The target was an Actinomycetes acetyltransferase, a ribosomal protein N-acetylase.

Target sequence: MTTRHIEGPVALSGRSVLLREFTLADLDGVRGLVGDDRVTHFLSFTARSEEQSRELLRTIVEEARRRPRTEYYLAVTPQEQVDPTGSDKVVGITRLQRTHPHSGRLVYAIAHAYQGRGYARDAVRTVLDFAFGQLGLHRVTAAVGPDNRAGLALVERVGFTREGVLRDHVHTNGAWRDSVLYSMLAPEWRTAREA

Starting nanobody, numbered sequentially along the chain: EVQLVESGGGLVQPGGSLRLSCAASGFTFSNAFFSWVRQAPGKGLEWVADIIGRSGITYYVDSVKGRFTISRDNAKKSLYLQMNSLRAEDTAVYYCARVKNITDYHRDIDHRGQGTLVTVSS

Predicted structure:
Amino acid sequence: MTTRHIEGPVALSGRSVLLREFTLADLDGVRGLVGDDRVTHFLSFTARSEEQSRELLRTIVEEARRRPRTEYYLAVTPQEQVDPTGSDKVVGITRLQRTHPHSGRLVYAIAHAYQGRGYARDAVRTVLDFAFGQLGLHRVTAAVGPDNRAGLALVERVGFTREGVLRDHVHTNGAWRDSVLYSMLAPEWRTAREA
Amino acid sequence: EVQLVESGGGLVQPGGSLRLSCAASGFTFSNAFFSWVRQAPGKGLEWVADIIGRSGITYYVDSVKGRFTISRDNAKKSLYLQMNSLRAEDTAVYYCARVKNITDYHRDIDHRGQGTLVTVSS
């Protein structure tokens, strides 16, 4: 499969979520994600202030405009059938970073109030379809904290393969922390997407 | 039933303006993705503009940038295309479309209307 760069806007429909470009109007949703210790505990940073969240959002919007584009931050919003009011509320974030011409790194988070509804699984599956089908990547990785039991279960249920432990992978809150490295290959995704 | 109904087409002189409307029903409008596409006589479909989500991120084909504006009114469940500085090559049937996926390479249209004819002629 030929790799491609996608330079324009990206909008993707999952089963229960829609993924779209962030705008500066998404600040409240972003604050609900990166300003919440219950969410950031499993990420590589501490909870952010309002100003830090605003700066992150500005960076996200700017990265989407870079040419060539290597950062695909997409807002997770509920699918129209799940949200009958038509709310465009940001309940999560995905980040697909193109680390090499044929490889990407996936990070995701769902706001605490919206966890346990299948949004993370649907968002991850939707991003993988984009990564392998539209960008033509061969490999996507995810690094999951060993104490993040829900995250470990999710990547395994989606069909990622465990590769090992990255010792002292990240430094957060004054401590070095391990990560469990997982990967998905394009041929594996074609089989796994049916699950 | 999903319905998209275009209106506002007509005959207009070069340099003139026209506003197309699209009335939507049968689905949640506010966070759906929409495009305008057009078909000139004897040609295939050409993508014109997108509007993404409630926040209204917009994207345009180069040939219409600065002349056309896509917009939405969530309360009226309506999509619009304001067309200014019209040229003969803008003559086409214009369709509004609900799209599932938008990337540089395609718009995955899952429903479109019947179209409205725009003729730009002296």

All structures and binding outcomes described here were computed, not measured.

The first candidate carried Thr103Arg in CDR3, and the modelled interaction got weaker. Threonine had rested against the target's Ile6, Phe130 and Gln134, with a hydrogen bond to Gln134. Arginine kept that bond but lost Phe130, which suggested that a compact residue suited this partly hydrophobic spot better than a long, charged one.

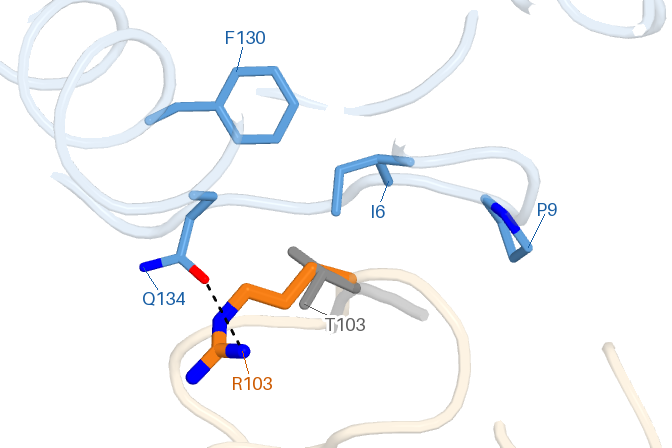
Thr103Arg, with the old side chain in gray, the new one in orange, and target residues Ile6, Pro9, Phe130 and Gln134 in blue. Only one of the repeated predictions is pictured each time, with dashes for its possible hydrogen bonds; the text follows the consensus of the predictions, so the two can differ.

Arg98Pro, at the base of CDR3, also weakened the modelled interaction. The arginine had made no consistent contact with the target, yet with proline the nanobody could not be placed reliably. Proline restricts the backbone and lacks an amide hydrogen, so it may have distorted the support for the loop.

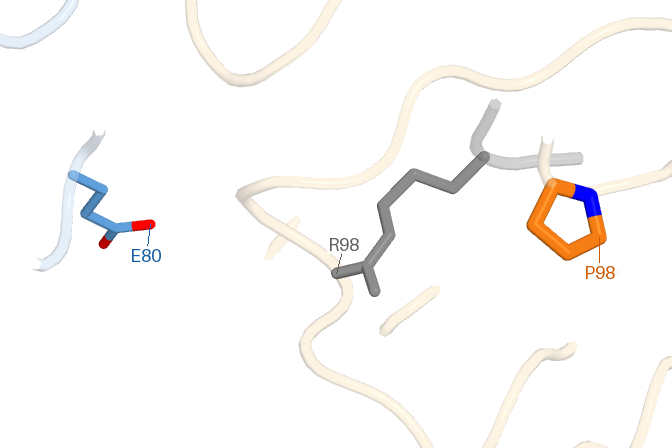
Arg98Pro, shown with the target's Glu80.

With Ile52Phe in CDR2, the modelled interaction became much weaker. Isoleucine had lain against the target's Ala11, whereas the mutant had no well-defined binding position. There was probably too little room for a rigid aromatic ring.

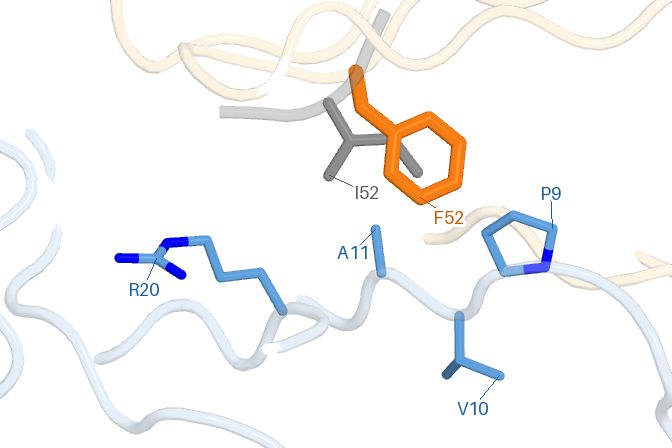
Ile52Phe, shown with target residues Pro9, Val10, Ala11 and Arg20.

The next candidate combined Gly53Ala in CDR2 with Asp104Glu in CDR3, and its stronger modelled interaction made it the running best. Gly53 had only grazed the target's Asp88, and alanine instead brushed the target's Leu18. Glu104 preserved the aspartate's hydrogen bonds to the target backbone at Glu7 and Gly8, while its packing shifted from Ile6 and Glu7 to Glu7 and Gly8. The binder's Lys100 gained a hydrogen bond to the backbone of target Ser13, although CDR2 gave up contacts with the target's Gly86, Asp88 and Thr23. Neither mutation could be credited alone.

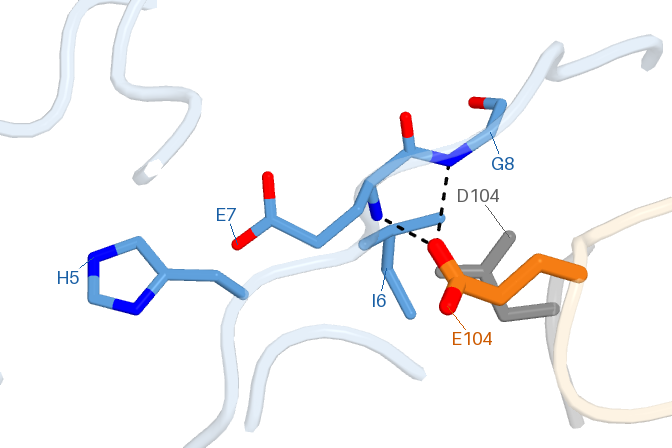
Asp104Glu beside target residues His5, Ile6, Glu7 and Gly8.

Pairing Phe33Trp in CDR1 with Glu104Arg in CDR3 made the modelled interaction far weaker. Phe33 had covered the target's Ala11, Leu12 and Leu18, and Glu104 had bonded to the target backbone, but no convincing complex now emerged. The larger indole may have crowded its patch, or arginine may have failed to replace a hydrogen-bond acceptor. The two effects could not be separated.

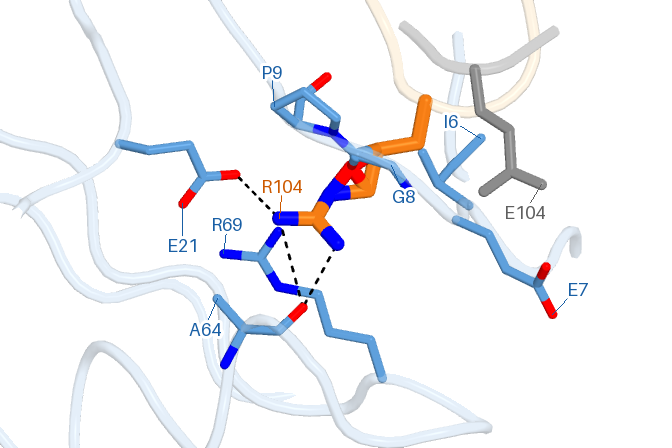
Glu104Arg, shown with target residues including Ile6, Glu7, Gly8 and Pro9.

Ile102Leu in CDR3 gave a weaker modelled interaction than the running best. Both isomers touched the target's Ala11 and made a main-chain hydrogen bond with it. Elsewhere, the binder's Arg54 gained a bond to the backbone of target Pro78, while its Lys100 lost one to the backbone of target Ser13. Isoleucine's beta branch favors an extended backbone and may have helped align the loop with this target strand.

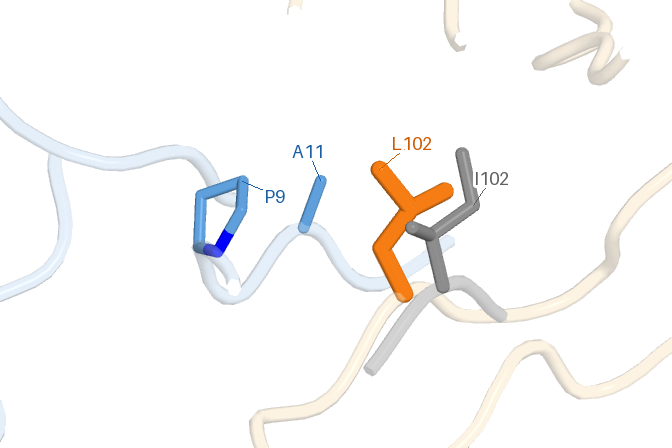
Ile102Leu next to the target's Pro9 and Ala11.

When Asn101Gln lengthened the neighboring CDR3 side chain, the modelled interaction weakened. Asparagine had contacted the target's Leu12 and hydrogen-bonded to the backbone of Ser13. Glutamine retained only the Leu12 contact, and the binder's Lys100 also lost a bond to Ser13. The extra methylene probably carried the amide past its partner, a cost that new packing elsewhere did not appear to repay.

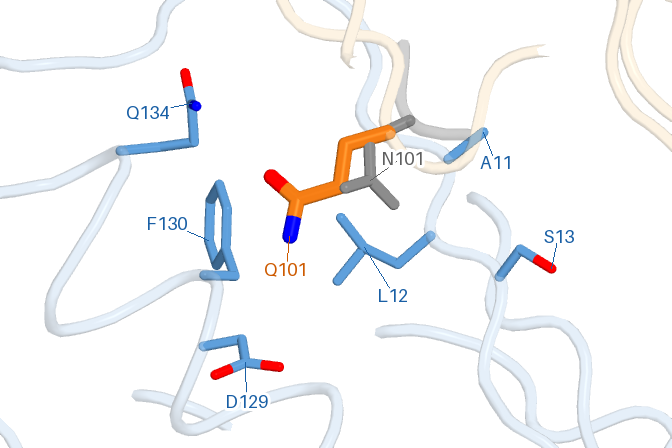
Asn101Gln among target residues Ala11, Leu12, Ser13, Asp129, Phe130 and Gln134.

Tyr105Lys, further along CDR3, strengthened the modelled interaction and was carried forward. In the running best, tyrosine had leaned on the target's Arg4. Lysine found no lasting partner, while the binder's Phe33 picked up a contact with target Ser13. These contacts did not readily explain the gain, though the ring was evidently dispensable.

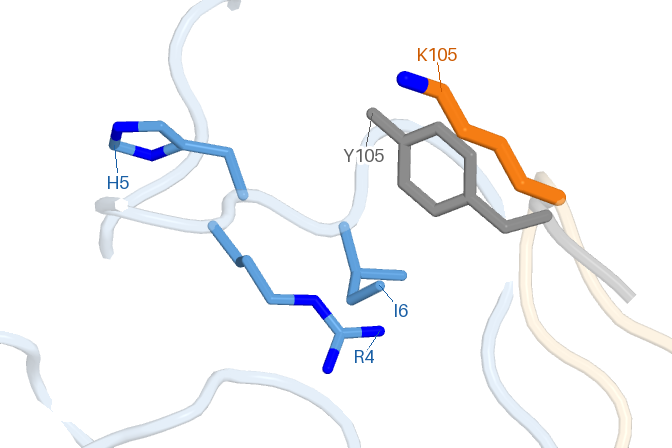
Tyr105Lys, shown with the target's Arg4, His5 and Ile6.

In CDR2, Arg54His left the modelled interaction weaker. Arginine had lain against the target's Gln81 and Asp88, whereas histidine touched Glu80, Ser87 and Asp88, and the contact between binder Phe33 and target Ser13 disappeared. This acidic target loop plausibly preferred a long, positive side chain to a shorter, mostly neutral ring.

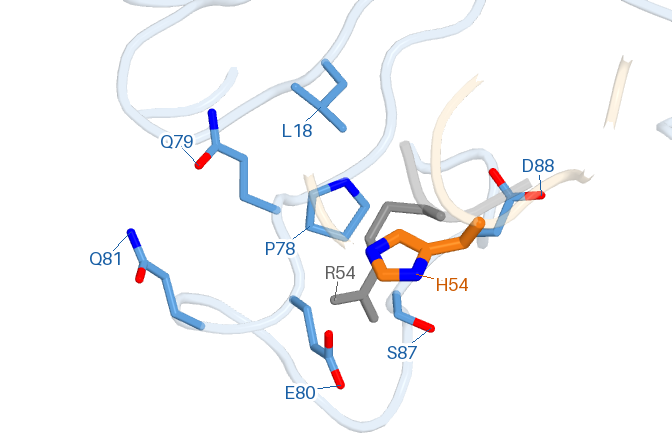
Arg54His, shown with target residues including Glu80, Gln81, Ser87 and Asp88.

Asn31Gln in CDR1 came together with Asn101Tyr in CDR3, and the modelled interaction got much weaker. Asn31 had touched the target's Gln79, and Asn101 its Leu12 and Ser13, but the double mutant had no dependable placement. Loss of the short amide at 101 was a reasonable suspect, given the glutamine result there, although position 31 may have contributed.

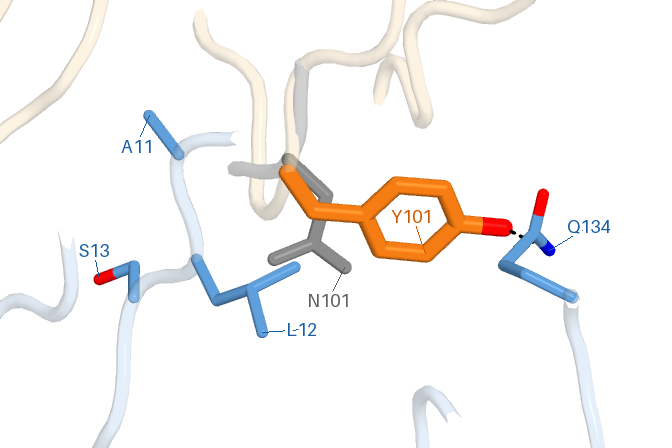
Asn101Tyr, shown with target residues Ala11, Leu12, Ser13 and Gln134.

The candidate bearing Tyr59His in CDR2 had a weaker modelled interaction. Either ring sat against the target's Pro9, and no other contact changed, so the cause was not apparent. Tyrosine may simply have offered proline a broader, less polar face.

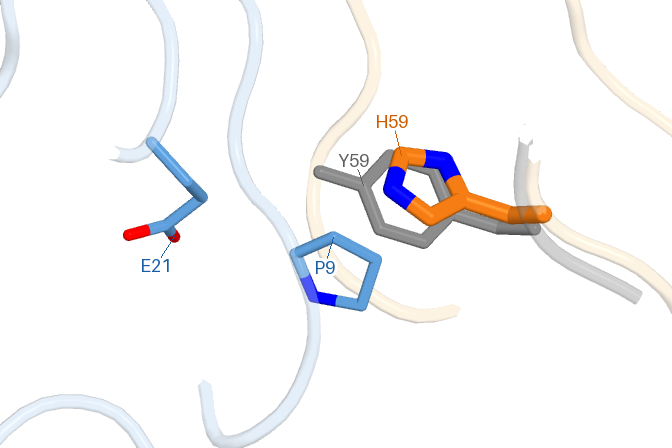
Tyr59His near the target's Pro9 and Glu21.

Back in CDR3, Lys100His weakened the modelled interaction. The hydrogen bonds from this residue's main chain to target Ser13 survived, and histidine added packing against that serine, while the binder's Phe33 lost its own contact with it. This exchange gave no clear reason for the decline.

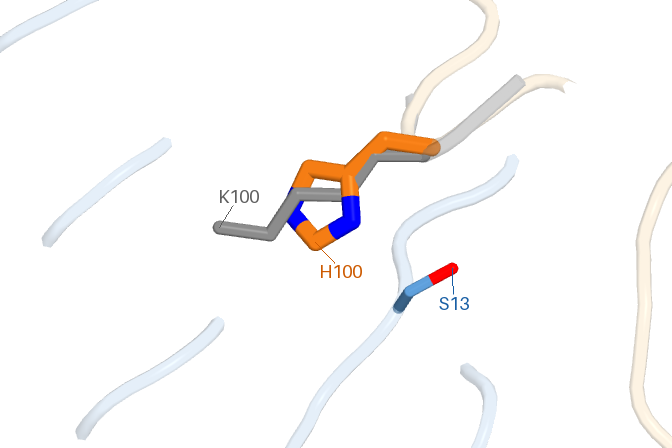
Lys100His beside the target's Ser13.

Combining Tyr59Leu in CDR2 with Lys100Gly in CDR3 weakened the modelled interaction sharply. Leucine still met the target's Pro9, and glycine kept the main-chain bonds to target Ser13. The binder's Phe33 and Arg54 lost touch with the target's Ser13 and Gln81, respectively, while binder His106 reached target Gln134. Losing the aromatic face or making the loop more flexible could each have been costly, but neither mutation was tried alone.

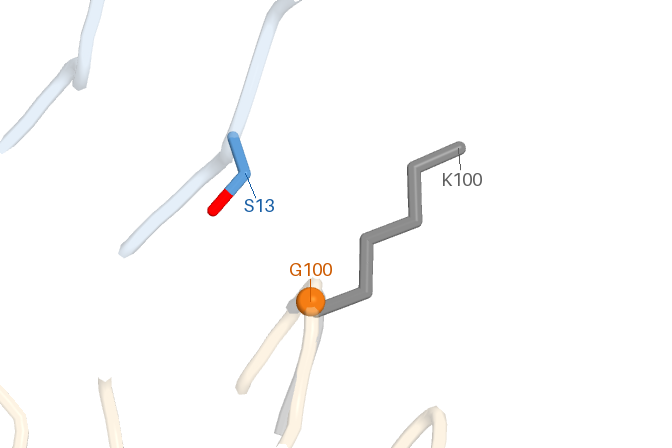
Lys100Gly, shown with the target's Ser13.

After Asn101Lys in CDR3, the modelled interaction was far weaker. Lysine kept the contact with target Leu12, formed a salt bridge with target Asp129 and hydrogen-bonded to target Gln134. Like glutamine, however, it gave up the bond to the backbone of target Ser13, and the binder's Lys100 again lost a bond to that serine. A close fit along the strand seemed to matter more than new polar partners further away.

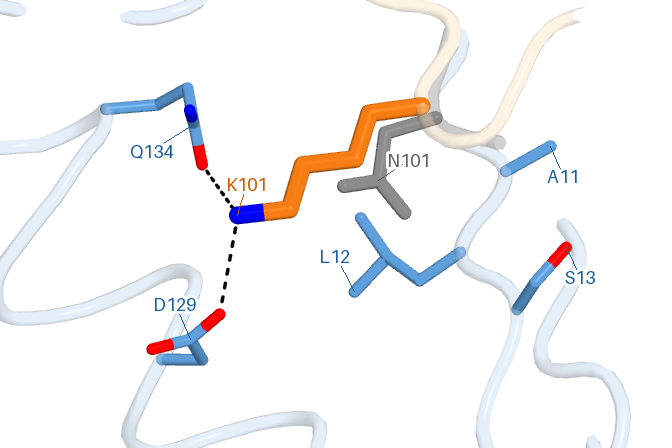
Asn101Lys among target residues Ala11, Leu12, Ser13, Asp129 and Gln134.

Glu104Gly removed a CDR3 side chain and made the modelled interaction much stronger, giving a new running best. By this stage the glutamate had merely rested against the target's Glu7. Glycine instead formed a main-chain hydrogen bond with target Pro9, and the binder's Ile102 gained packing on the same proline. Its conformational freedom probably let the loop settle against the target backbone. This apparently outweighed the contacts that binder Phe33 and Thr103 lost with target Ser13 and Ile6, respectively.

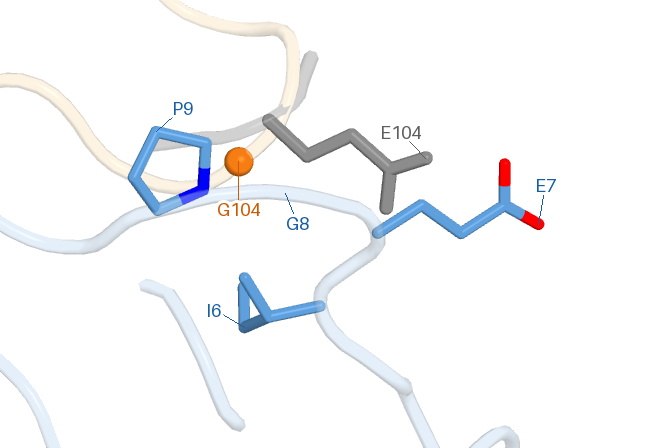
Glu104Gly beside target residues Ile6, Glu7, Gly8 and Pro9.

Phe33Asn in CDR1 left the modelled interaction essentially unchanged and was not kept. The ring had packed against the target's Ala11, Leu12 and Leu18, whereas asparagine only skimmed Ala11 and Ser13. A main-chain bond between binder Lys100 and target Ser13 also went. New contacts may have compensated, since the binder's Ala53 and Arg54 now packed against target Leu18, and its Thr28 against target Glu80.

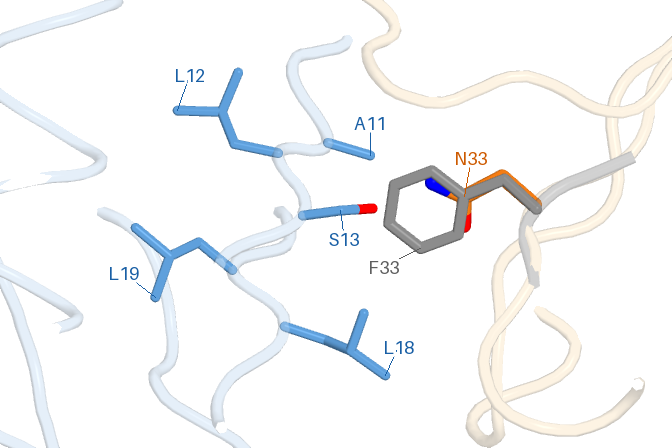
Phe33Asn, shown with target residues Ala11, Leu12, Ser13, Leu18 and Leu19.

With Ile102Glu in CDR3, the modelled interaction grew much weaker. Glutamate held the main-chain bond to target Ala11 but lost isoleucine's packing on Pro9 and Ala11. The binder's Ile52 and Ser55 also came away from target Arg20, and its Lys100 lost backbone pairing with target Ser13. A carboxylate was probably a poor match for this nonpolar surface, and the earlier leucine result suggested that shape mattered too.

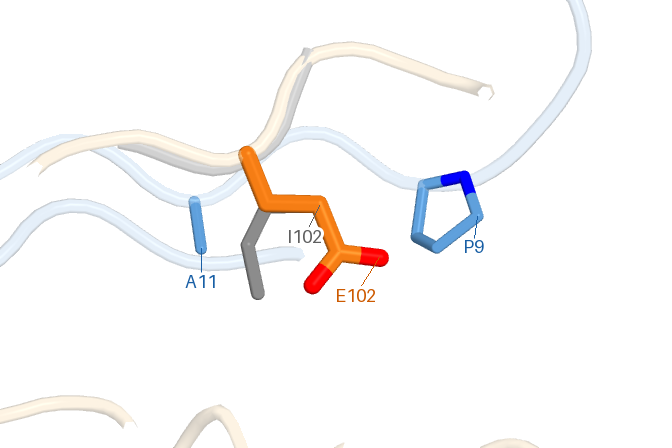
Ile102Glu next to the target's Pro9 and Ala11.

The best design overall carried Gly53Ala, Asp104Gly (reached by way of glutamate) and Tyr105Lys. Its modelled interaction was much stronger than that of the starting nanobody, and its interface was predicted with confidence.

Final sequence: EVQLVESGGGLVQPGGSLRLSCAASGFTFSNAFFSWVRQAPGKGLEWVADIIARSGITYYVDSVKGRFTISRDNAKKSLYLQMNSLRAEDTAVYYCARVKNITGKHRDIDHRGQGTLVTVSS

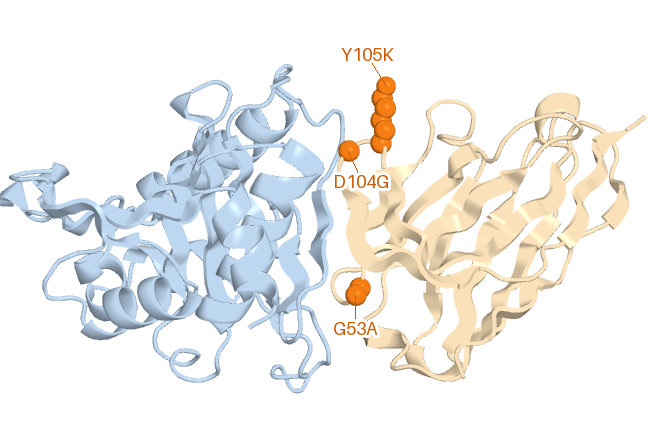
The whole final complex, with the target in pale blue, the binder in pale orange and the side chains that differ from the start as orange spheres.

Taken together, the predictions favored a binder whose CDR3 ran along the target from Pro9 to Ser13, held by main-chain hydrogen bonds from binder positions 100, 102 and 104. Within that loop they preferred lysine at 100, the short amide of asparagine at 101, beta-branched, hydrophobic isoleucine at 102, compact threonine at 103 against the target's Phe130 and Gln134, and glycine at 104. Lysine did better than tyrosine at 105 without needing a partner. In CDR2 they favored isoleucine at 52 beside target Arg20, arginine at 54 by the acidic target loop, and tyrosine at 59 on target Pro9. The binder's Phe33 covered a hydrophobic patch but could give way to asparagine at little predicted cost.

The predictions argued against proline at binder position 98, an aromatic ring at 52, longer side chains at 101 and a negative charge at 102. Extra side-chain contacts brought no predicted gain when they came at the expense of hydrogen bonds along the target strand.